The target is a bacterial toxin of the PemK/MazF family, part of a type II toxin-antitoxin system. The site considered here combines loops rich in acidic residues, a short hydrophobic strand and a neighbouring helical surface.

Target sequence: MNKFKHGDIVLVRFPFTDLKSSKLRPALVISSRGEDLIVVGIFSRIPDEIKDTWVVISEEIQDFSKTGLKKTSITKTEKIATIRHTIVSRKLGKLPSNLLDQVNQALKRALELR

The starting binder is a nanobody (VHH): QLQLVESGGGLVQAGGSMRLSCAASGFTLNLFSGWHRQAPGKQRELVAKIVTSKTYYDDSVKGRFTISRDNTKNTVYLQMNSLKVEDTAVYYCAAYYQSVLRSGQYWGQGTQVTVSS

The two are predicted to dock like this:
């Protein structure tokens, strides 16, 4: 039974852009649909320049410990995947609602929606 | 208006020191900010950045340059010591702004640093 919800941060073995990766990676649940989840990738490497489709999850925010992340990370909303909920290794935590609102807006920009 | 304004550049002799300042208006410097530089005929390169509370330096400046942020003045600084001729460049301040309405990287107009032998 799929128990994951919008805003959950989960660990998955899924290569969002690198088909050779076998590492567990955090991902943000955007939608839960039957047996499937729509997710976006979360990355800990911080590039020199940040895109307007990305949302920074700063370790200095009040509720950072609720995310289950270890350090400042970026959710890249163009790195979208549909996955079977059964490949989720475990739930790490939840994204605070104010950041989730920012993710929703960044996702609109990534998908070129109004 | 969202602005970054650099100051503190100029001419300095090799071995000398200089401090660059970058003041932000219209938003708070609390996420990513840093300094890049571009020498004539070269590509712009990262010099130093602050990511939340952690600092990062290009290897060519490590040990000589120090980046810092004063949140009460909404300003990021680059202290440059033991300057070399190869440090000659236009130095640009950059900062990341994030809100529900918009997010993105903002750049200052640049300040010239010239190191003479």
């Amino acid at each position: 039974m799929n128990k994951f919800k919008h805003g959950d941060i989960v660990l998955v073995r899924f290569p969002f852009t690198d088909l050779k990766s076998s590492k567990l990676r955090p991902a943000l649940v955007i939608s839960s649909r039957g047996e499937d989840l729509i997710v976006v990738g979360i990355f800990s490497r911080i590039p020199d320049e940040i895109k307007d489709t990305w949302v920074v999850i700063s370790e200095e925010i009040q509720d950072f410990s609720k995310t289950g992340l270890k350090k400042t990370s970026i959710t890249k909303t163009e790195k979208i995947a549909t996955i079977r909920h059964t490949i989720v290794s475990r739930k790490l935590g939840k994204l605070p609602s104010n950041l989730l609102d920012q993710v929703n807006q960044a996702l609109k920009r990534a998908l070129e929606l109004r | 208006q969202l602005q970054l304004v650099e100051s503190g550049g100029g001419l300095v002799q090799a071995g000398g020191s200089m401090r660059l300042s970058c003041a932000a208006s219209g938003f708070t410097l609390n996420l990513f900010s840093g300094w890049h530089r571009q020498a004539p005929g070269k590509q712009r390169e990262l010099v130093a950045k602050i990511v939340t509370s952690k600092t990062y330096y290009d290897d060519s400046v490590k040990g000589r340059f120090t980046i810092s942020r004063d949140n009460t003045k909404n300003t990021v600084y680059l202290q440059m010591n033991s300057l070399k001729v190869e440090d000659t460049a236009v130095y640009y301040c950059a900062a990341y702004y994030q809100s529900v309405l918009r997010s993105g990287q903002y750049w200052g107009q640049g300040t010239q640093v010239t190191v003479s032998s």

Structures and binding outcomes alike come from computation, and nothing here has been measured. Residues are numbered sequentially along each chain, without an antibody numbering scheme. Each step makes substitutions in the parent, the best binder so far. The first parent has no reliably modelled position on the target.

## Step 1: Position 100

What happens when Val100 in the binder's CDR3 loop is trimmed to Ala?

Prediction: Val100 to Ala leaves predicted binding essentially unchanged. Neither version docks convincingly, so there are no contacts to compare, and Val stays.

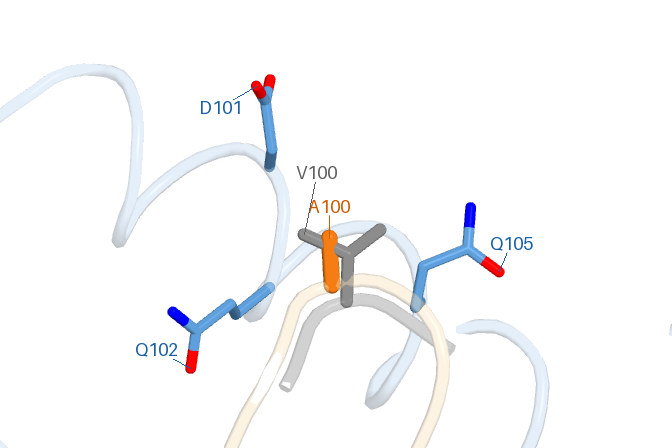
Val100 to Ala near target Asp101, Gln102 and Gln105, with the old side chain gray, the new one orange and target residues blue. Only one of the repeated predictions is pictured each time, with dashes for its possible hydrogen bonds; only those that persist from model to model count as bonds in the text.

## Step 2: Position 52

How does Thr52 to Ile, which removes a hydroxyl from CDR2, fare?

Prediction: The substitution is predicted to be tolerated, without a gain. Thr had no dependable placement, whereas Ile rests against target Glu60 and Thr72. That contact appears insufficient, and the parent is kept.

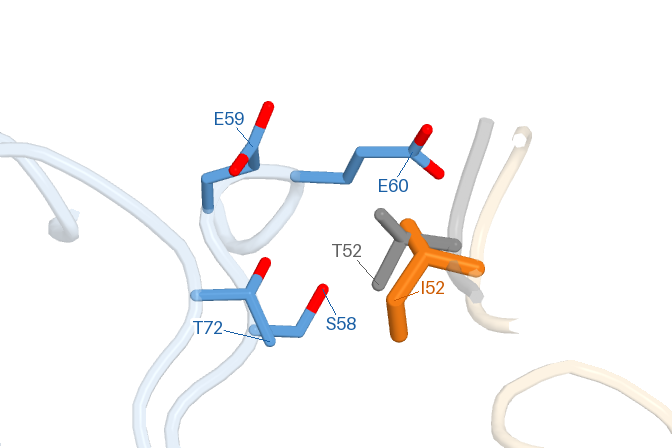
Thr52 to Ile, with target Ser58, Glu59, Glu60 and Thr72.

## Step 3: Position 100

Does Val100 to Pro make a difference?

Prediction: Predicted affinity holds about level. Proline restricts the backbone, but the binder's placement remains uncertain, and Val is retained.

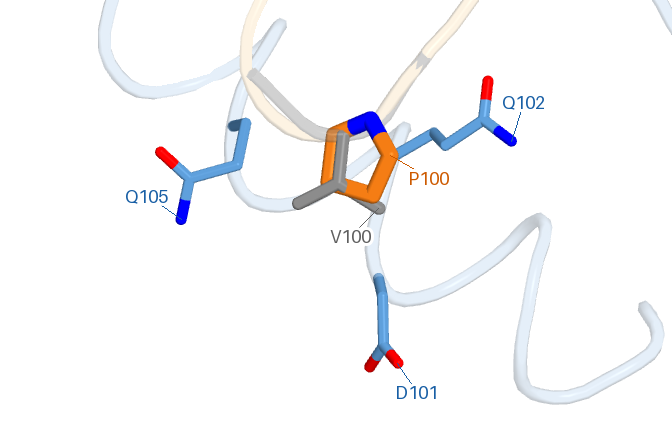
Val100 to Pro, with target Asp101, Gln102 and Gln105.

## Step 4: Position 96

What follows from Tyr96 to Gln in CDR3?

Prediction: The predicted effect is neutral. Exchanging the aromatic ring for a flexible amide leaves the docking unresolved, so Tyr remains.

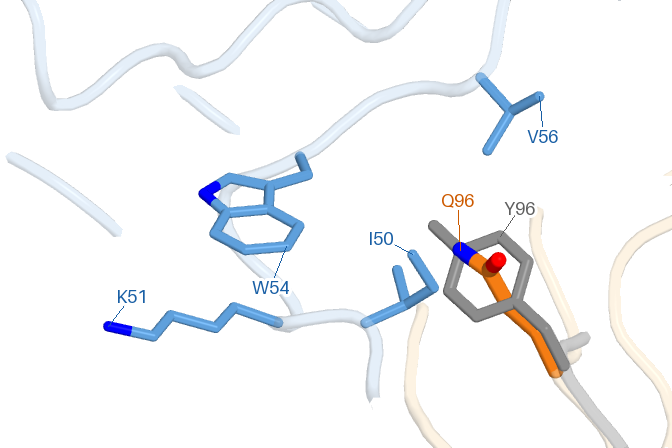
Tyr96 to Gln, with target Ile50, Lys51, Trp54 and Val56.

## Step 5: Positions 53 and 98

What do Ser53 to Asp and Gln98 to Phe do together?

Prediction: Predicted binding is reduced, and the pair is dropped. CDR2 gains a negative charge and CDR3 an aromatic ring, but without trustworthy contacts or separate tests, neither can be blamed.

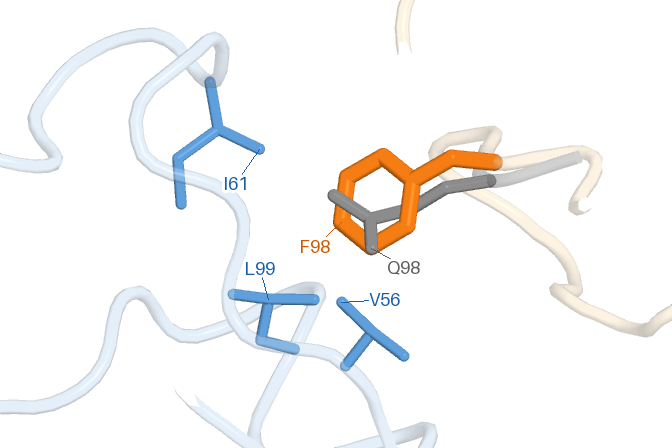
Gln98 to Phe, with the old binder laid onto the new pose near target Val56, Ile61 and Leu99.

## Step 6: Positions 32 and 103

How does the binder respond to Phe32 to Tyr with Ser103 to Lys?

Prediction: Predicted binding is about the same. An extra hydroxyl in CDR1 and a positive charge in CDR3 yield no settled interface, and neither is kept.

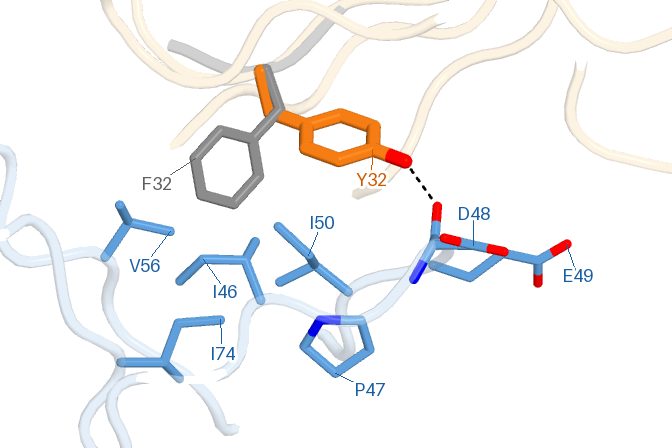
Phe32 to Tyr, with target residues including Ile46, Asp48 and Ile50.

## Step 7: Positions 96 and 98

What comes of pairing Tyr96 to Val with Gln98 to Leu?

Prediction: The predicted effect is negative, so the parent stands. Both substitutions remove hydrogen-bonding groups, but the modelled complexes are too uncertain to show whether that is the cause.

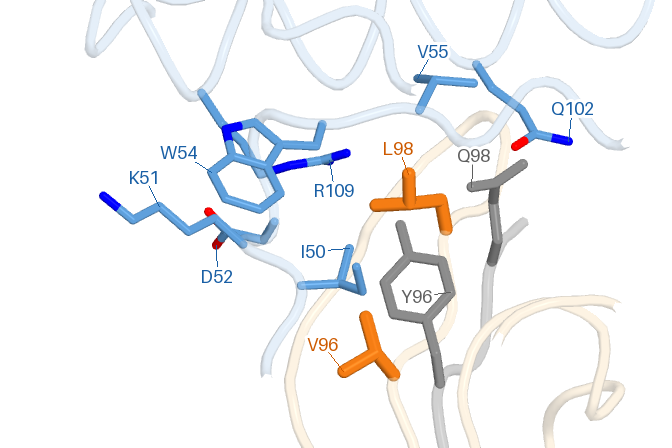
Tyr96 to Val and Gln98 to Leu, with target residues including Ile50, Lys51, Val55 and Gln102.

## Step 8: Positions 98 and 100

What if CDR3 takes two rings, through Gln98 to Phe and Val100 to His?

Prediction: Predicted affinity falls, with no reliable contacts to explain it, and both are discarded. Each pair that replaces Gln98 has lost ground, which suggests a role for it, though none tests it alone.

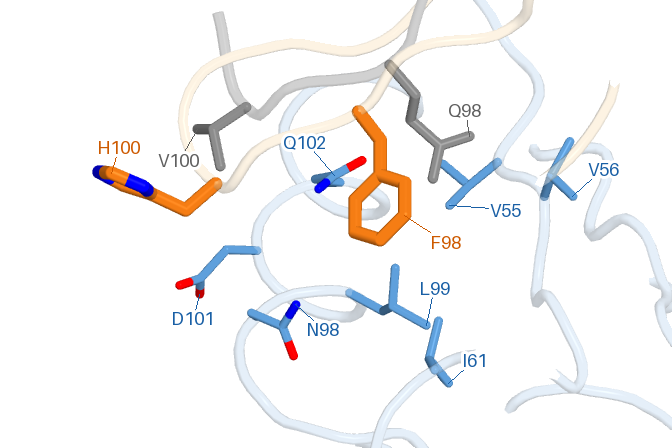
Gln98 to Phe and Val100 to His, with target residues including Val55, Val56, Asp101 and Gln102.

## Step 9: Position 52

Does Thr52 to Ser, the removal of one methyl group, matter?

Prediction: Predicted binding is improved, and this design becomes the parent. The previously unsettled binder now has a defined position, where Ser52 hydrogen-bonds to target Ser58 and Thr72 and lies against Glu59 and Glu60. Thr and Ile both branch close to the backbone, so this polar niche probably suits a hydroxyl on a small, unbranched side chain.

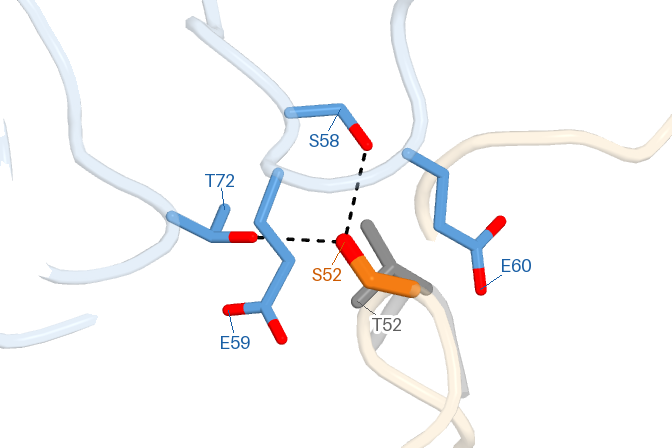
Thr52 to Ser, with target Ser58, Glu59, Glu60 and Thr72.

## Step 10: Position 105

What is the effect of Gln105 to Met in CDR3?

Prediction: Predicted affinity rises sharply, and Met is carried forward. Gln only grazed target Asp48, Glu49 and Ile50, while Met settles against Glu49 and Ile50. Its flexible, nonpolar chain plausibly covers the isoleucine better than an amide can.

Elsewhere, binder Arg44 gains a salt bridge to target Glu49, and binder Tyr96 meets target Lys51 and hydrogen-bonds to its backbone. Binder Val51 loses contact with target Thr72.

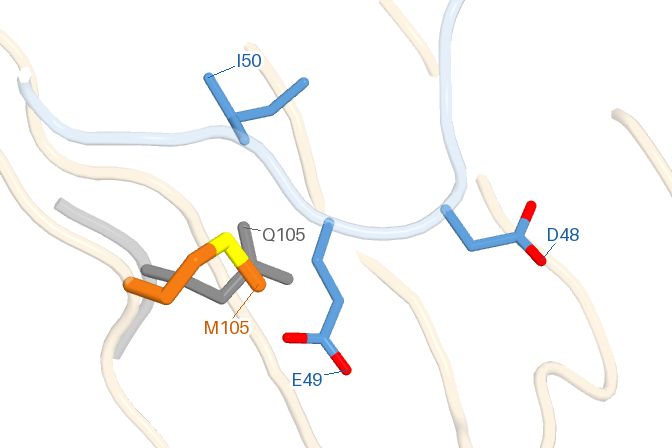
Gln105 to Met, with target Asp48, Glu49 and Ile50.

## Step 11: Positions 49 and 99

How do Lys49 to Glu in CDR2 and Ser99 to Asn in CDR3 fare?

Prediction: The pair is predicted to be severely damaging and is rejected. In the parent, Lys49 forms a salt bridge with target Asp48 and hydrogen-bonds to the backbone of Ile46 and Pro47, while Ser99 merely brushes target Gln102. The variant no longer docks reliably. Charge reversal beside Asp48 is the likelier cause, although it is not isolated.

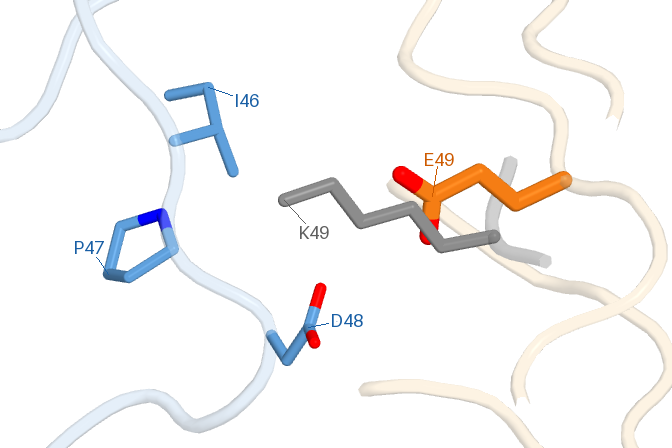
Lys49 to Glu, with target Ile46, Pro47 and Asp48.

## Step 12: Positions 49 and 105

What about Lys49 to Met combined with Met105 to Phe?

Prediction: Predicted binding is greatly reduced, and the parent stays. The binder again loses its defined placement. Met49 cannot supply lysine's salt bridge or backbone bonds, and a rigid Phe105 may fit poorly where Met lay against target Glu49 and Ile50. Either or both could be responsible.

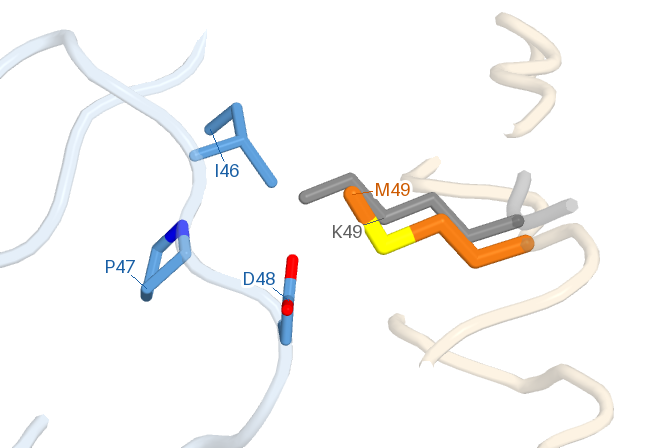
Lys49 to Met, with target Ile46, Pro47 and Asp48.

## Step 13: Position 54

What does Lys54 to Tyr do in CDR2?

Prediction: Predicted affinity falls, so Lys is retained. Lys scarcely reached target Glu59, whereas Tyr lies against it and forms a hydrogen bond. Binder Ser52 also gains contact with Glu59 and binder Arg69 forms a salt bridge with target Glu60, but binder Leu31 leaves target Val56. Losing that hydrophobic contact, or a positive charge near an acidic loop, may outweigh the additions.

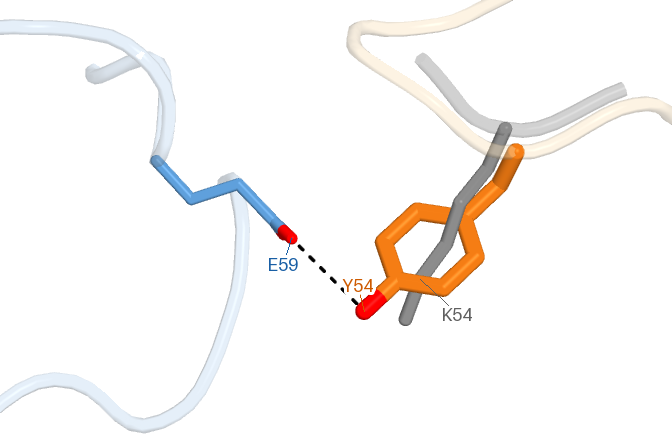
Lys54 to Tyr, with target Glu59.

## Step 14: Position 32

How does Phe32 to Leu in CDR1 turn out?

Prediction: The predicted effect is strongly negative, and Phe stays. The ring spans target Ile46, Asp48 and Ile50, but Leu reaches only Ile50. Binder Tyr96 also loses its packing and backbone hydrogen bond with target Lys51. This patch seems to need the breadth of a ring as well as hydrophobicity.

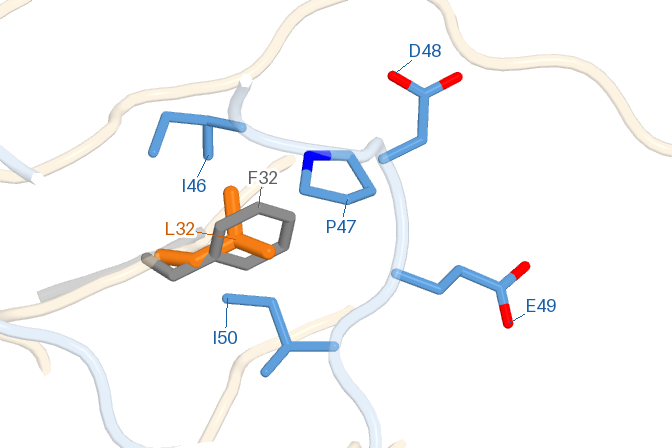
Phe32 to Leu, with the target loop from Ile46 to Ile50.

## Step 15: Position 96

What happens when Tyr96 to Phe removes a hydroxyl?

Prediction: The substitution is predicted to be advantageous and joins the parent. Phe keeps the ring's contacts with target Ile50, Lys51 and Val56 while giving up hydrogen bonds to the backbone of Lys51 and Trp54. Binder Ser103 gains contact with target Asp52. The hydroxyl's bonds may not have repaid the cost of taking it out of water. Gln was neutral here in step 4, but in a parent without a defined interface.

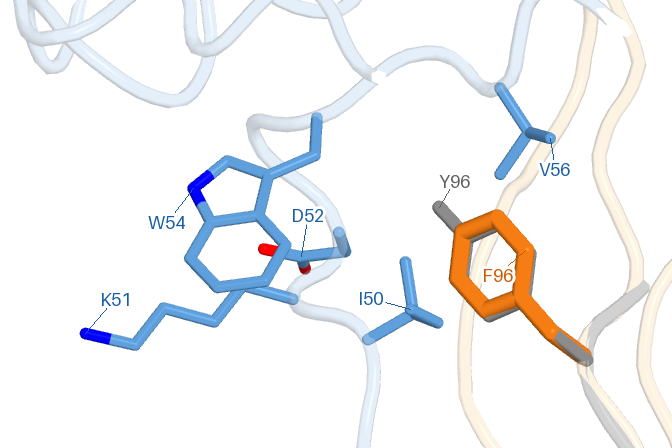
Tyr96 to Phe, with target Ile50, Lys51, Asp52, Trp54 and Val56.

## Step 16: Position 100

Does lengthening Val100 to Leu change anything?

Prediction: Predicted binding is effectively unchanged, and Val remains. Both side chains rest on target Asp101, so the extra carbon apparently finds nothing useful to cover.

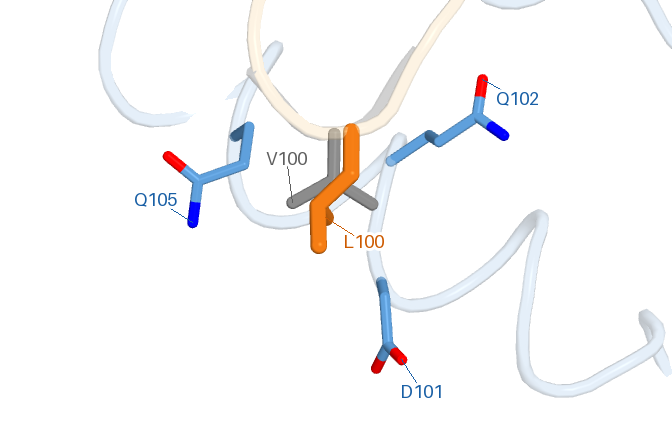
Val100 to Leu, with target Asp101, Gln102 and Gln105.

## Step 17: Positions 97 and 101

What results from Tyr97 to Leu together with Leu101 to Ser in CDR3?

Prediction: The predicted effect is positive, and both pass into the parent. Neither position touches the target consistently, before or after, so contacts do not explain the gain. A change in the loop's preferred shape is possible, and neither substitution can be credited alone.

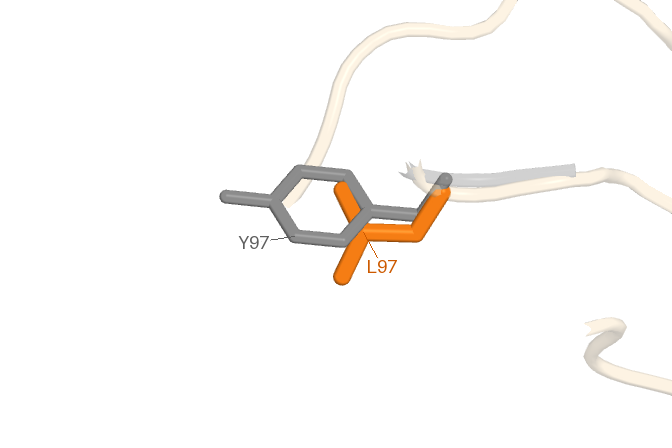
Tyr97 to Leu, with no target residue close enough to be drawn.

## Step 18: Position 105

How does a positive charge, introduced by Met105 to Arg, affect the design?

Prediction: Predicted affinity falls steeply, and Met is kept. Arg gains a salt bridge to target Glu49 but gives up Met's contact with Ile50. Binder Leu46 and Ser52 also part from target Asp48 and Glu60, respectively, and binder Lys49 loses its bond to the backbone of target Ile46. As with Gln, a polar end seems a poor replacement for nonpolar cover over Ile50.

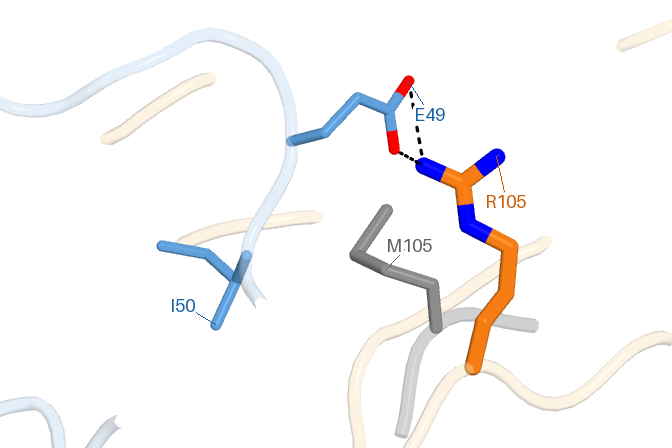
Met105 to Arg, with target Glu49 and Ile50.

## Step 19: Position 103

What does the added bulk of Ser103 to Trp do?

Prediction: The substitution is predicted to be highly damaging, so Ser stays. Ser only skims target Asp52 and Arg109, while Trp presses on both, and binder Gln98 gains packing and a backbone hydrogen bond with target Gln102. However, binder Phe96 loses contact with target Lys51, as does binder Val100 with target Asp101. The large ring probably shifts CDR3 out of a better arrangement.

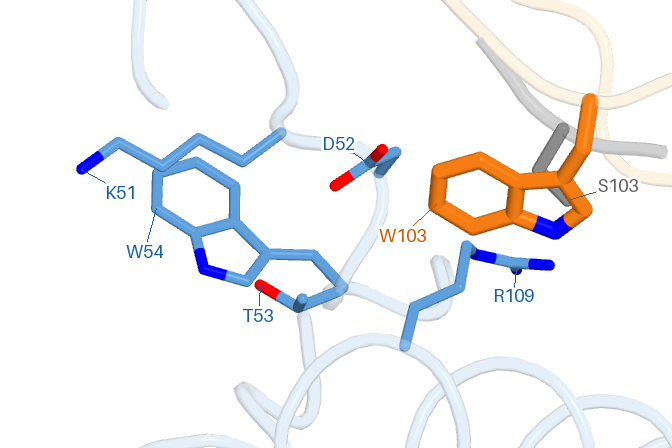
Ser103 to Trp, with target residues including Lys51, Asp52 and Arg109.

## The resulting design

The best design is the one from step 17, with predicted binding greatly improved over the start. It carries Thr52 to Ser, Tyr96 to Phe, Tyr97 to Leu, Leu101 to Ser and Gln105 to Met.

Final sequence: QLQLVESGGGLVQAGGSMRLSCAASGFTLNLFSGWHRQAPGKQRELVAKIVSSKTYYDDSVKGRFTISRDNTKNTVYLQMNSLKVEDTAVYYCAAFLQSVSRSGMYWGQGTQVTVSS

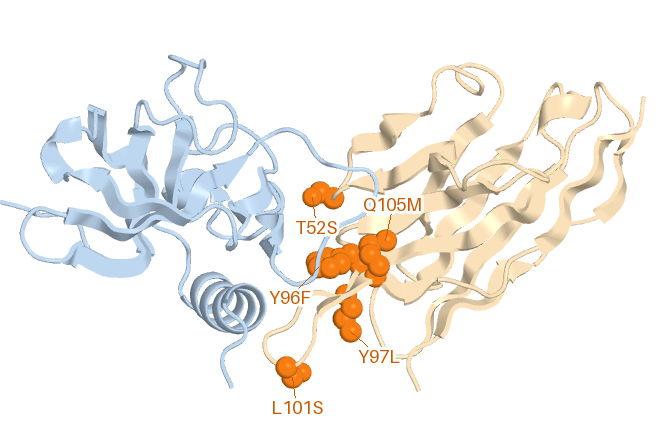
The whole final complex, with the target pale blue, the binder pale orange and side chains that differ from the start as orange spheres.

## What this target wants

The predictions favor a hydrophobic cluster around target Ile50, built from Phe at binder positions 32 and 96 and a flexible Met at 105. Binder Leu31, Phe96 and Gln98 cover target Val56, and Gln98 also hydrogen-bonds to that residue's backbone and to target Gln102.

Around this cluster, they favor well-placed polar groups. Binder Lys49 pairs with target Asp48, and framework Arg44 with target Glu49, supported by packing from binder Leu46 and Trp107. A small Ser at binder position 52 bonds to target Ser58 and Thr72, while neighbouring Ser53 bonds to target Glu60. Binder position 100 is comparatively permissive.

The predictions argue against Leu at binder position 32, branching at 52, Tyr at 54, Trp at 103 and Gln or Arg at 105. Replacing Lys49 or Gln98 also looks risky, though that evidence comes only from paired substitutions. A new hydrogen bond or salt bridge is not expected to help here if it costs existing hydrophobic packing.